Q: The target is an EfeO-type cupredoxin-like domain-containing protein from Alphaproteobacteria.

Target sequence: MGWSRIRILAVCGAAAAQLIASGPVEAKDEQIFQLNIKGNGVPSHQRTIRVTRGDAASIEAQADRPIVLHVHGLKIELEVKPGVPTRVRIPTRATGRFRVELHERGAAAKADHHGAPLAFVEIMPK

Starting nanobody binder, numbered sequentially along the chain: EVQLVESGGGLVQAGGSLRLSCVASGISFLSPTMAWYRQPPGNERDWVATIYGDYTYYADSVKGRFTVSRDNAKNTLYLQMNSLEPEDTATYYCWDFTRNIWGQGTLVTVSS

Co-folded model of the target and the binder:
């Protein structure tokens, strides 16, 4: 078990890249995906939420103004108050690629601002 | 360059009050959405309060004890903290949500 290679292992101590689980403190293995909504977009690294079917996952959204977040096909409709982190669970039983759309409250909700979706939820088969 | 600087932290006995200030420089006005967060020792940052225009929002743990306000003429965000408890001990941060800029923090210690 020479460390010189261990280099490697810590990687393994067990093979193991350990295991530690991915263990985020989120306990229970729930994955929480941030969506920081400014204007009609999110940072590029937040544009695809990828989870495996059956996993526990949630979206935590924040916005710069009052909005409603809609994920087509997953029956998610979440009211987000400005600057208030708001969480909703992602149903992960069905696989697929689901559009995340941003709707403003009030008259603007009918405005034609659908260009590209805000993000996507991709639920992958095991 | 835009900077946020918090001040007003310190040591206070439980039941006491403090008022925190966050002064912005390098910009003509604060963003419409400004927030306070706090980081208790050894923990992650937690949301405390947000102001959006004339609307204010609070975490349940501080509702009724803390008040967020702003003075746009002075580019300053405030947090009035009353009825402080030891659990409020944390470094408090000002956040400009739209610009994604954080201040450096001000330490509040509440002793029993």
């Amino acid at each position: 078990m020479g460390w010189s290679r261990i280099r490697i292992l810590a990687v393994c101590g067990a093979a193991a890249a350990q295991l530690i689980a991915s263990g985020p403190v989120e306990a229970k293995d729930e994955q929480i995906f941030q969506l920081n909504i400014k204007g009609n977009g999110v940072p590029s690294h937040q544009r695809t939420i990828r989870v495996t079917r059956g996993d526990a996952a949630s979206i935590e959204a924040q916005a710069d103004r009052p909005i409603v977040l809609h994920v087509h096909g997953l029956k998610i409709e979440l009211e987000v108050k400005p600057g208030v982190p708001t969480r909703v669970r992602i149903p992960t039983r069905a696989t697929g690629r689901f559009r995340v759309e941003l709707h403003e409250r009030g008259a603007a909700a009918k405005a034609d601002h659908h260009g590209a979706p805000l993000a996507f939820v991709e639920i992958m088969p095991k | 360059e835009v900077q946020l600087v918090e001040s007003g932290g310190g040591l206070v006995q439980a039941g006491g009050s403090l008022r925190l200030s966050c002064v912005a420089s390098g910009i003509s006005f604060l963003s419409p959405t400004m927030a306070w967060y706090r980081q208790p020792p050894g923990n992650e940052r937690d949301w405390v309060a947000t102001i959006y225009g004339d609307y204010t929002y609070y975490a349940d743990s501080v509702k009724g004890r803390f008040t967020v306000s702003r003075d746009n003429a002075k580019n300053t965000l405030y947090l009035q903290m009353n009825s402080l408890e030891p659990e409020d001990t944390a470094t408090y941060y000002c956040w400009d949500f739209t610009r994604n800029i954080w201040g450096q923090g001000t330490l509040v210690t509440v002793s029993s």

A: All structures and binding effects here are computed rather than measured, so they may be mistaken.

Q: I need a binder at least as good as the template, meaning the best design so far. Does swapping in T50→Y and Y52→L in its CDR2 loop, with N100→Y in CDR3, clear that bar?

A: No, it is predicted to fall short. Neither the starting binder nor this variant can be placed reliably on the target, so no contacts explain why.

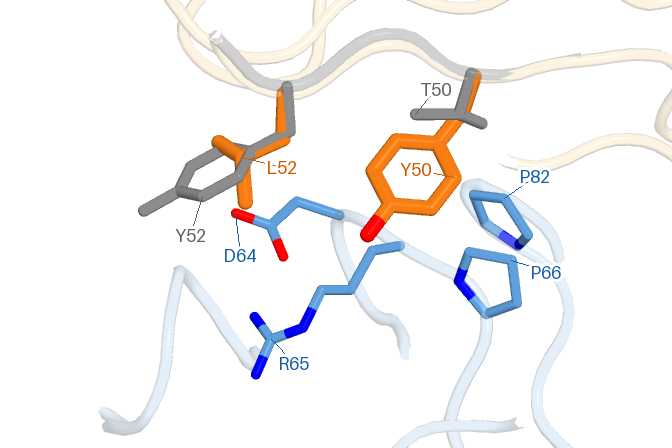
Binder swaps T50→Y and Y52→L, with old side chains gray, new ones orange, and target D64, R65, P66 and P82 blue. In every panel, a dashed line is a polar contact in that particular model; some don't hold up in repeat predictions, and the text doesn't count them.

Q: With F97→W and T98→Y in CDR3, would the binder hold on more firmly?

A: No, less firmly, by prediction. Both swaps add aromatic bulk, yet the binder still has no dependable position.

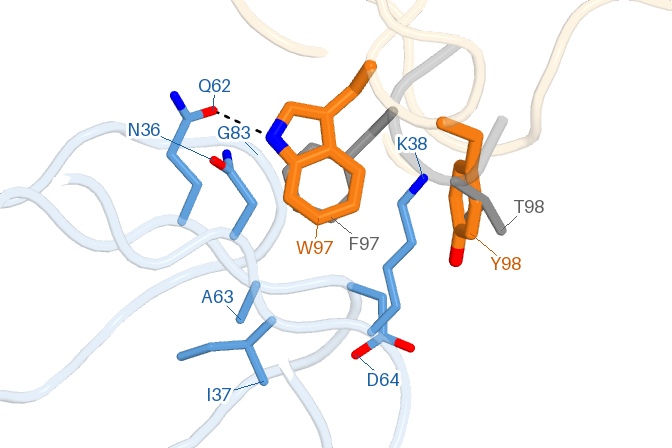
F97→W and T98→Y, with target N36 to K38 and Q62 to D64.

Q: After T50→D in CDR2 and F97→L in CDR3, does binding go down?

A: Yes, computed binding goes down. This step adds a negative charge and removes a ring, but neither can be singled out.

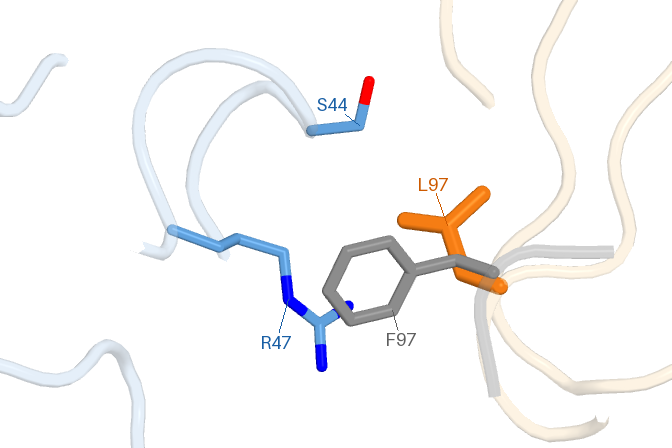
F97→L, with target S44 and R47.

Q: Which way does binding move with Y57→Q in CDR2, plus F97→K and T98→I?

A: Downward, in the prediction. Two aromatics become flexible polar residues and a threonine turns hydrophobic, with no trustworthy contacts to interpret.

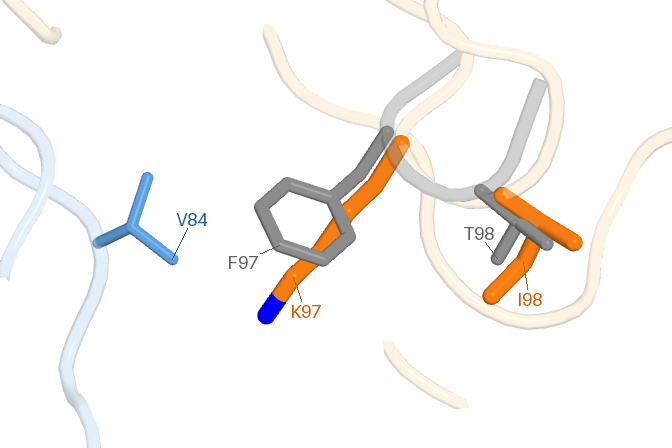
F97→K and T98→I, with target V84.

Q: Assume Y52→F and T98→W go in. Is binding predicted to drop?

A: Yes, it is predicted to drop. CDR2 loses a hydroxyl and CDR3 gains a large ring, while the binder's placement stays unresolved.

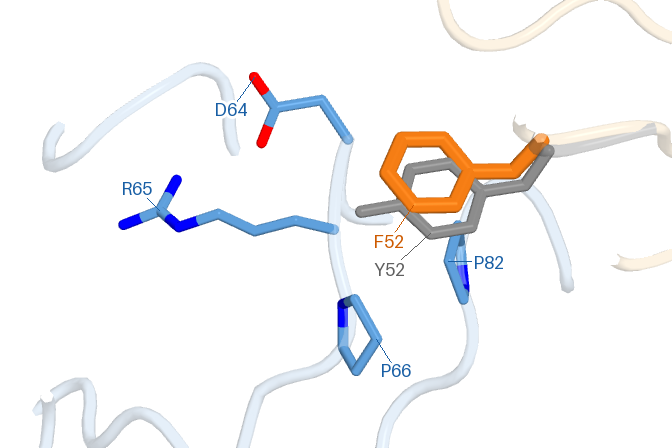
Y52→F, with target D64, R65, P66 and P82.

Q: Do T50→N, Y57→F and T98→D leave the target bound more firmly than the template does?

A: No, less firmly, as modelled. Where the new amide, phenyl ring and acid would meet the target is unclear.

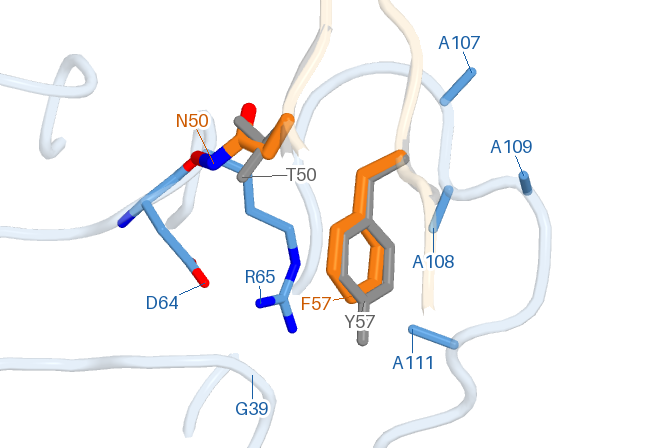
Y57→F and T50→N, with target residues including G39, D64 and R65.

Q: Does a variant with T50→F, F97→S and T98→S at least match the template?

A: No, it is expected to fall short. In effect a phenyl ring moves from CDR3 to CDR2, again without a credible bound structure. The starting design remains the template.

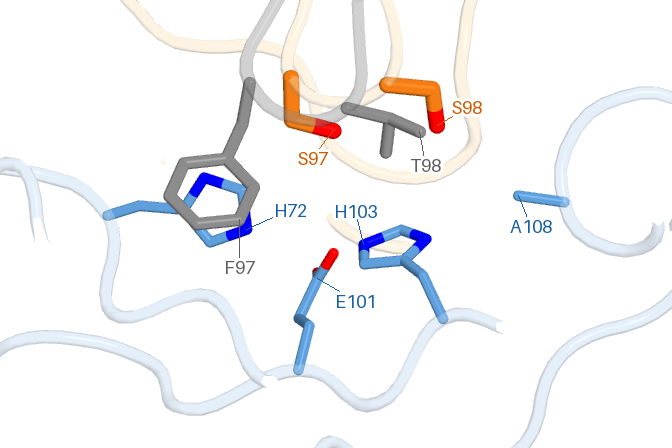
F97→S and T98→S, with target H72, E101, H103 and A108.

Q: Would T50→A and Y52→W, both in CDR2, give a firmer hold?

A: Yes, the predicted hold is firmer, and the binder now settles on a definite site. Its A50 rests against target G83, while W52 lies against target R65, P66 and P82. A small methyl group plausibly suits a close approach to glycine, and a broad indole ring suits prolines and the hydrocarbon stem of arginine. The swaps come together, so neither gets separate credit. Both enter the template.

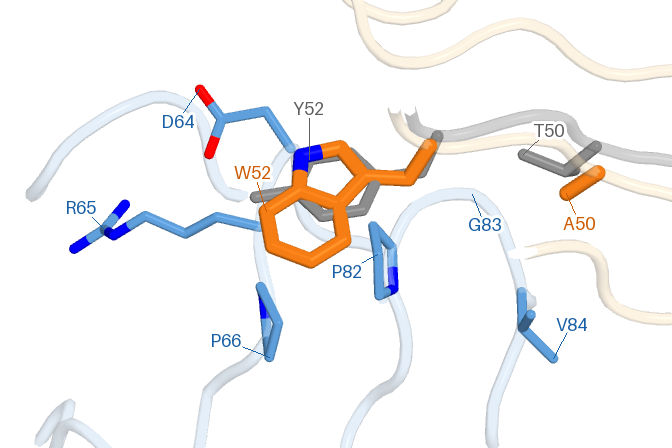
Y52→W and T50→A, with target D64 to P66 and P82 to V84.

Q: In which direction does Y57→L take binding?

A: Steeply downward, by prediction. In the template, this CDR2 tyrosine leans on target K81, P82 and V84. With leucine the binder has no reliable placement, which suggests that hydrophobicity alone cannot replace the tyrosine's fit.

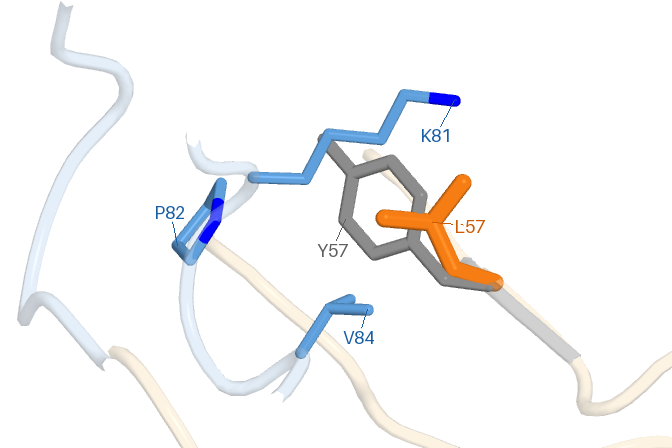
Y57→L, with target K81, P82 and V84.

Q: Suppose the step is F97→G. Is binding predicted to fall?

A: Yes, it is predicted to fall a long way. Binder F97 sits against target K38, Q62, A63 and D64, and the glycine variant has no well-defined complex. Removing the side chain probably empties that patch and may also loosen CDR3.

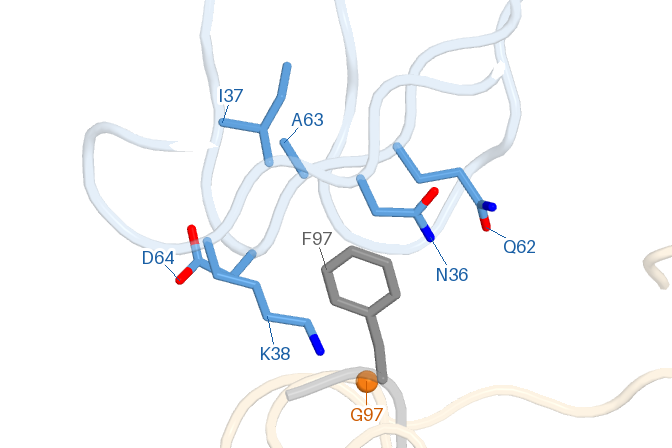
F97→G, with target N36 to K38 and Q62 to D64.

Q: Does A35→Y, in CDR1, leave the target more firmly bound?

A: No, far less firmly, as computed. Binder A35 only grazes target G83, and with tyrosine the docking becomes uncertain. There may be too little room for a ring.

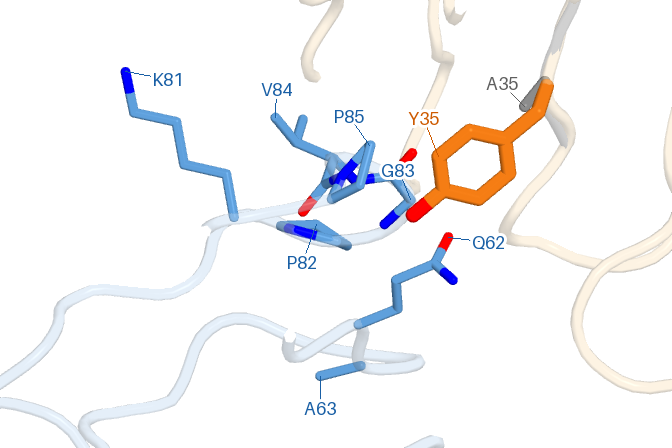
A35→Y, with target Q62, A63 and K81 to P85.

Q: Is T98→W on its own at least as good as the template?

A: Yes, it is predicted to surpass it. Binder T98 makes a backbone hydrogen bond with target K38. W98 keeps that bond and also rests against target D64, so the added surface is a likely source of the gain. The same swap fares worse alongside Y52→F in the starting design, so a losing combination can hide a useful swap. W98 joins the template.

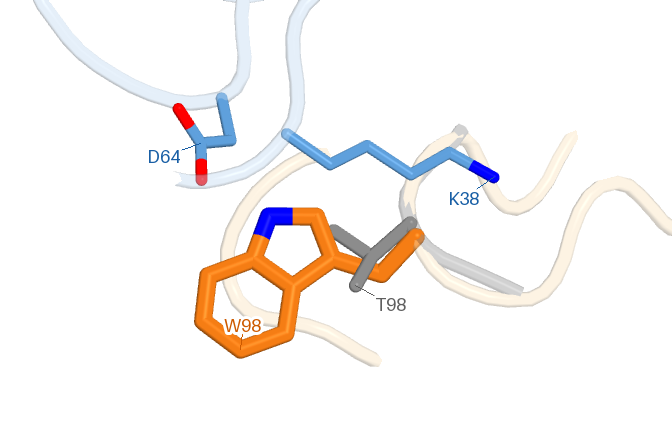
T98→W, with target K38 and D64.

Q: Would the binder grip more tightly with W52→D in CDR2, plus W95→F and F97→Y in CDR3?

A: No, the modelled grip is far weaker. In the template, W52 covers target R65, P66 and P82, and W95 meets target Q62. Binder F97 now spans target N36 to K38 and Q62 to D64, with a backbone hydrogen bond to K38. The variant cannot be placed with confidence. Shrinking two rings' worth of packing or adding a hydroxyl could disturb the fit, but the effects cannot be separated.

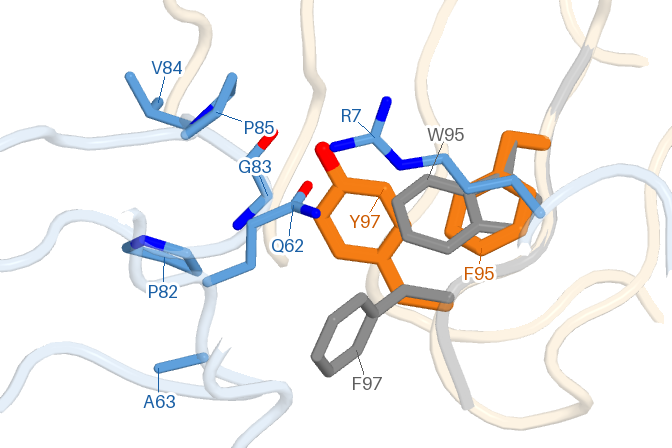
F97→Y and W95→F, with target residues including Q62, A63 and P82 to P85.

Q: After W52→N and Y57→W, does binding decline?

A: Yes, predicted binding declines sharply. The template's W52 and Y57 both touch target P82, between them also covering R65, P66, K81 and V84. The variant has no settled position, so a bigger ring at 57 apparently does not make up for losing the one at 52, and may do harm itself.

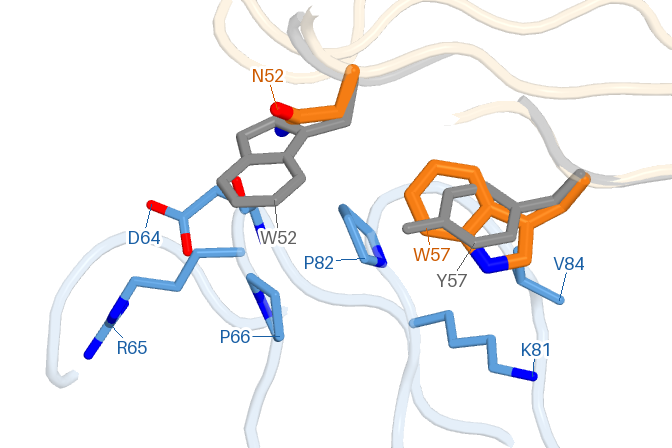
Y57→W and W52→N, with target D64 to P66, K81, P82 and V84.

Q: Which way, if any, does binding shift with F29→V in CDR1 and R99→N in CDR3?

A: Neither way: predicted binding is about the same. Neither position touches the target consistently before or after, which probably explains the tolerance. These swaps are not carried forward.

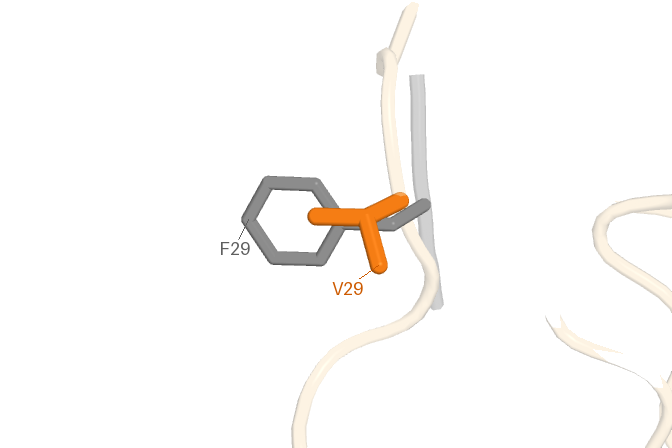
F29→V, with no target residue close enough to draw.

Q: Assume Y57→N is introduced alone. Is a drop predicted?

A: Yes, a large drop is predicted. Where Y57 reaches target K81, P82 and V84, N57 reaches only V84. The shorter side chain seems to leave much of that loop uncovered.

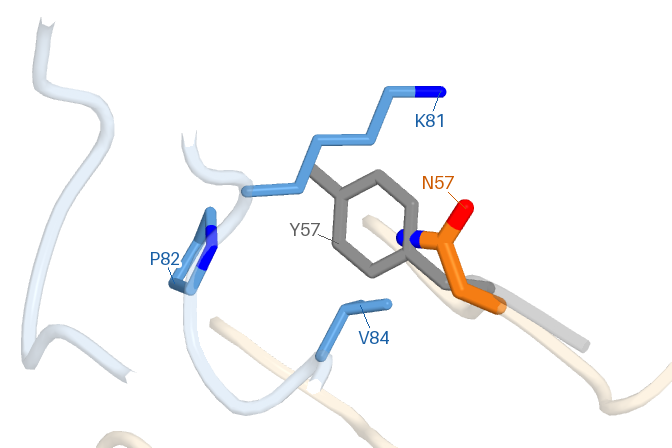
Y57→N, with target K81, P82 and V84.

Q: Does P32→S in CDR1, with Y55→E and Y57→N in CDR2, hold the target more firmly than the template?

A: Yes, more firmly, by prediction, and all three enter the template. Binder Y55 has no lasting contact, whereas E55 lies against target P82 and forms a salt bridge with target R105. N57 gives up the tyrosine's contact with P82 but keeps target K81 and V84. Position 32 makes no steady contact either way. Elsewhere, binder T33 gains contact with target D64, and binder W98 with target G39.

Since Y57→N alone fares so poorly, the rescue comes from one or both of its companions. E55 is the likelier, as it takes over P82 and pairs with a positive charge, but replacing the proline could also help by relaxing CDR1.

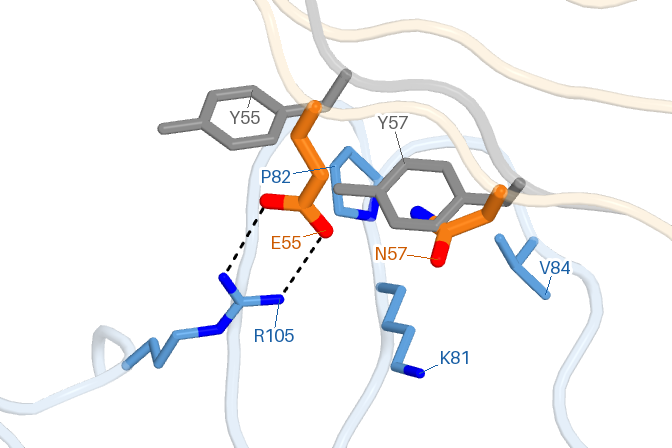
Y57→N and Y55→E, with target K81, P82, V84 and R105.

Q: Does A35→L, in CDR1, meet the bar this template sets?

A: No, it is predicted to fall far short. A35 has no steady target contact here, yet leucine leaves the binder without a reliable placement. Lost contacts do not explain that. As with tyrosine, the extra bulk may crowd the interface or neighbouring binder residues.

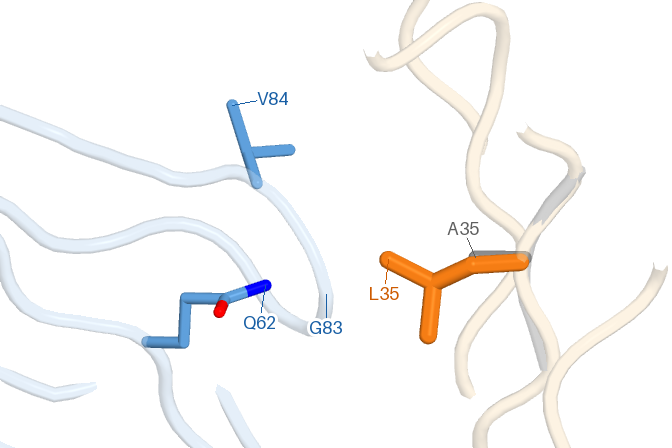
A35→L, with target Q62, G83 and V84.

Q: Which design comes out best overall?

A: The one carrying P32→S, T50→A, Y52→W, Y55→E, Y57→N and T98→W. It is predicted to bind far better than the start, with a confidently modelled interface.

Its sequence: EVQLVESGGGLVQAGGSLRLSCVASGISFLSSTMAWYRQPPGNERDWVAAIWGDETNYADSVKGRFTVSRDNAKNTLYLQMNSLEPEDTATYYCWDFWRNIWGQGTLVTVSS

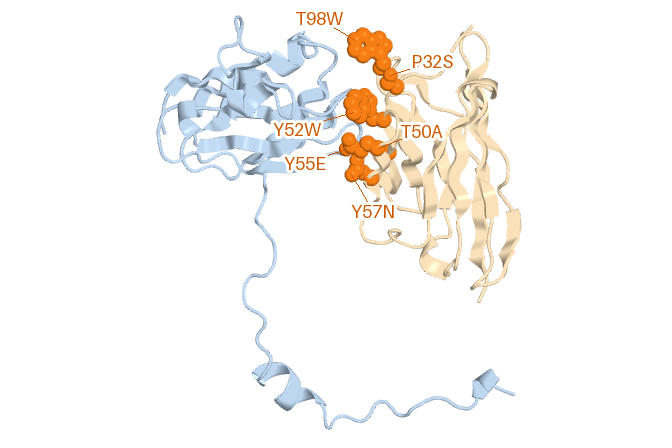
The whole final complex, with the target pale blue, the binder pale orange, and side chains that differ from the start as orange spheres.

Q: What does this target want from a binder?

A: The predictions favor aromatic side chains on two neighbouring patches. In CDR2, W52 covers target R65, P66 and P82, with a small A50 against target G83. In CDR3, F97 covers target I37, K38 and Q62 to D64, W98 covers target K38, G39 and D64, and both make backbone hydrogen bonds with K38. Binder W95 adds packing against target Q62.

Polar contacts complete the site. An acidic residue at binder position 55 appears to suit target R105. Binder T33 and framework W47 hydrogen-bond to the backbone of target D64 and G83 respectively, and framework Y37 to target Q62, though no step tests those three.

At binder position 57, the predictions favor keeping the target's K81, P82 and V84 covered, either with tyrosine or with asparagine accompanied by E55 and S32. They argue against bulk at position 35, glycine at 97, and leucine or asparagine as a lone swap at 57. Small polar residues at 52 also look unfavorable, although they appear only in combination with other swaps.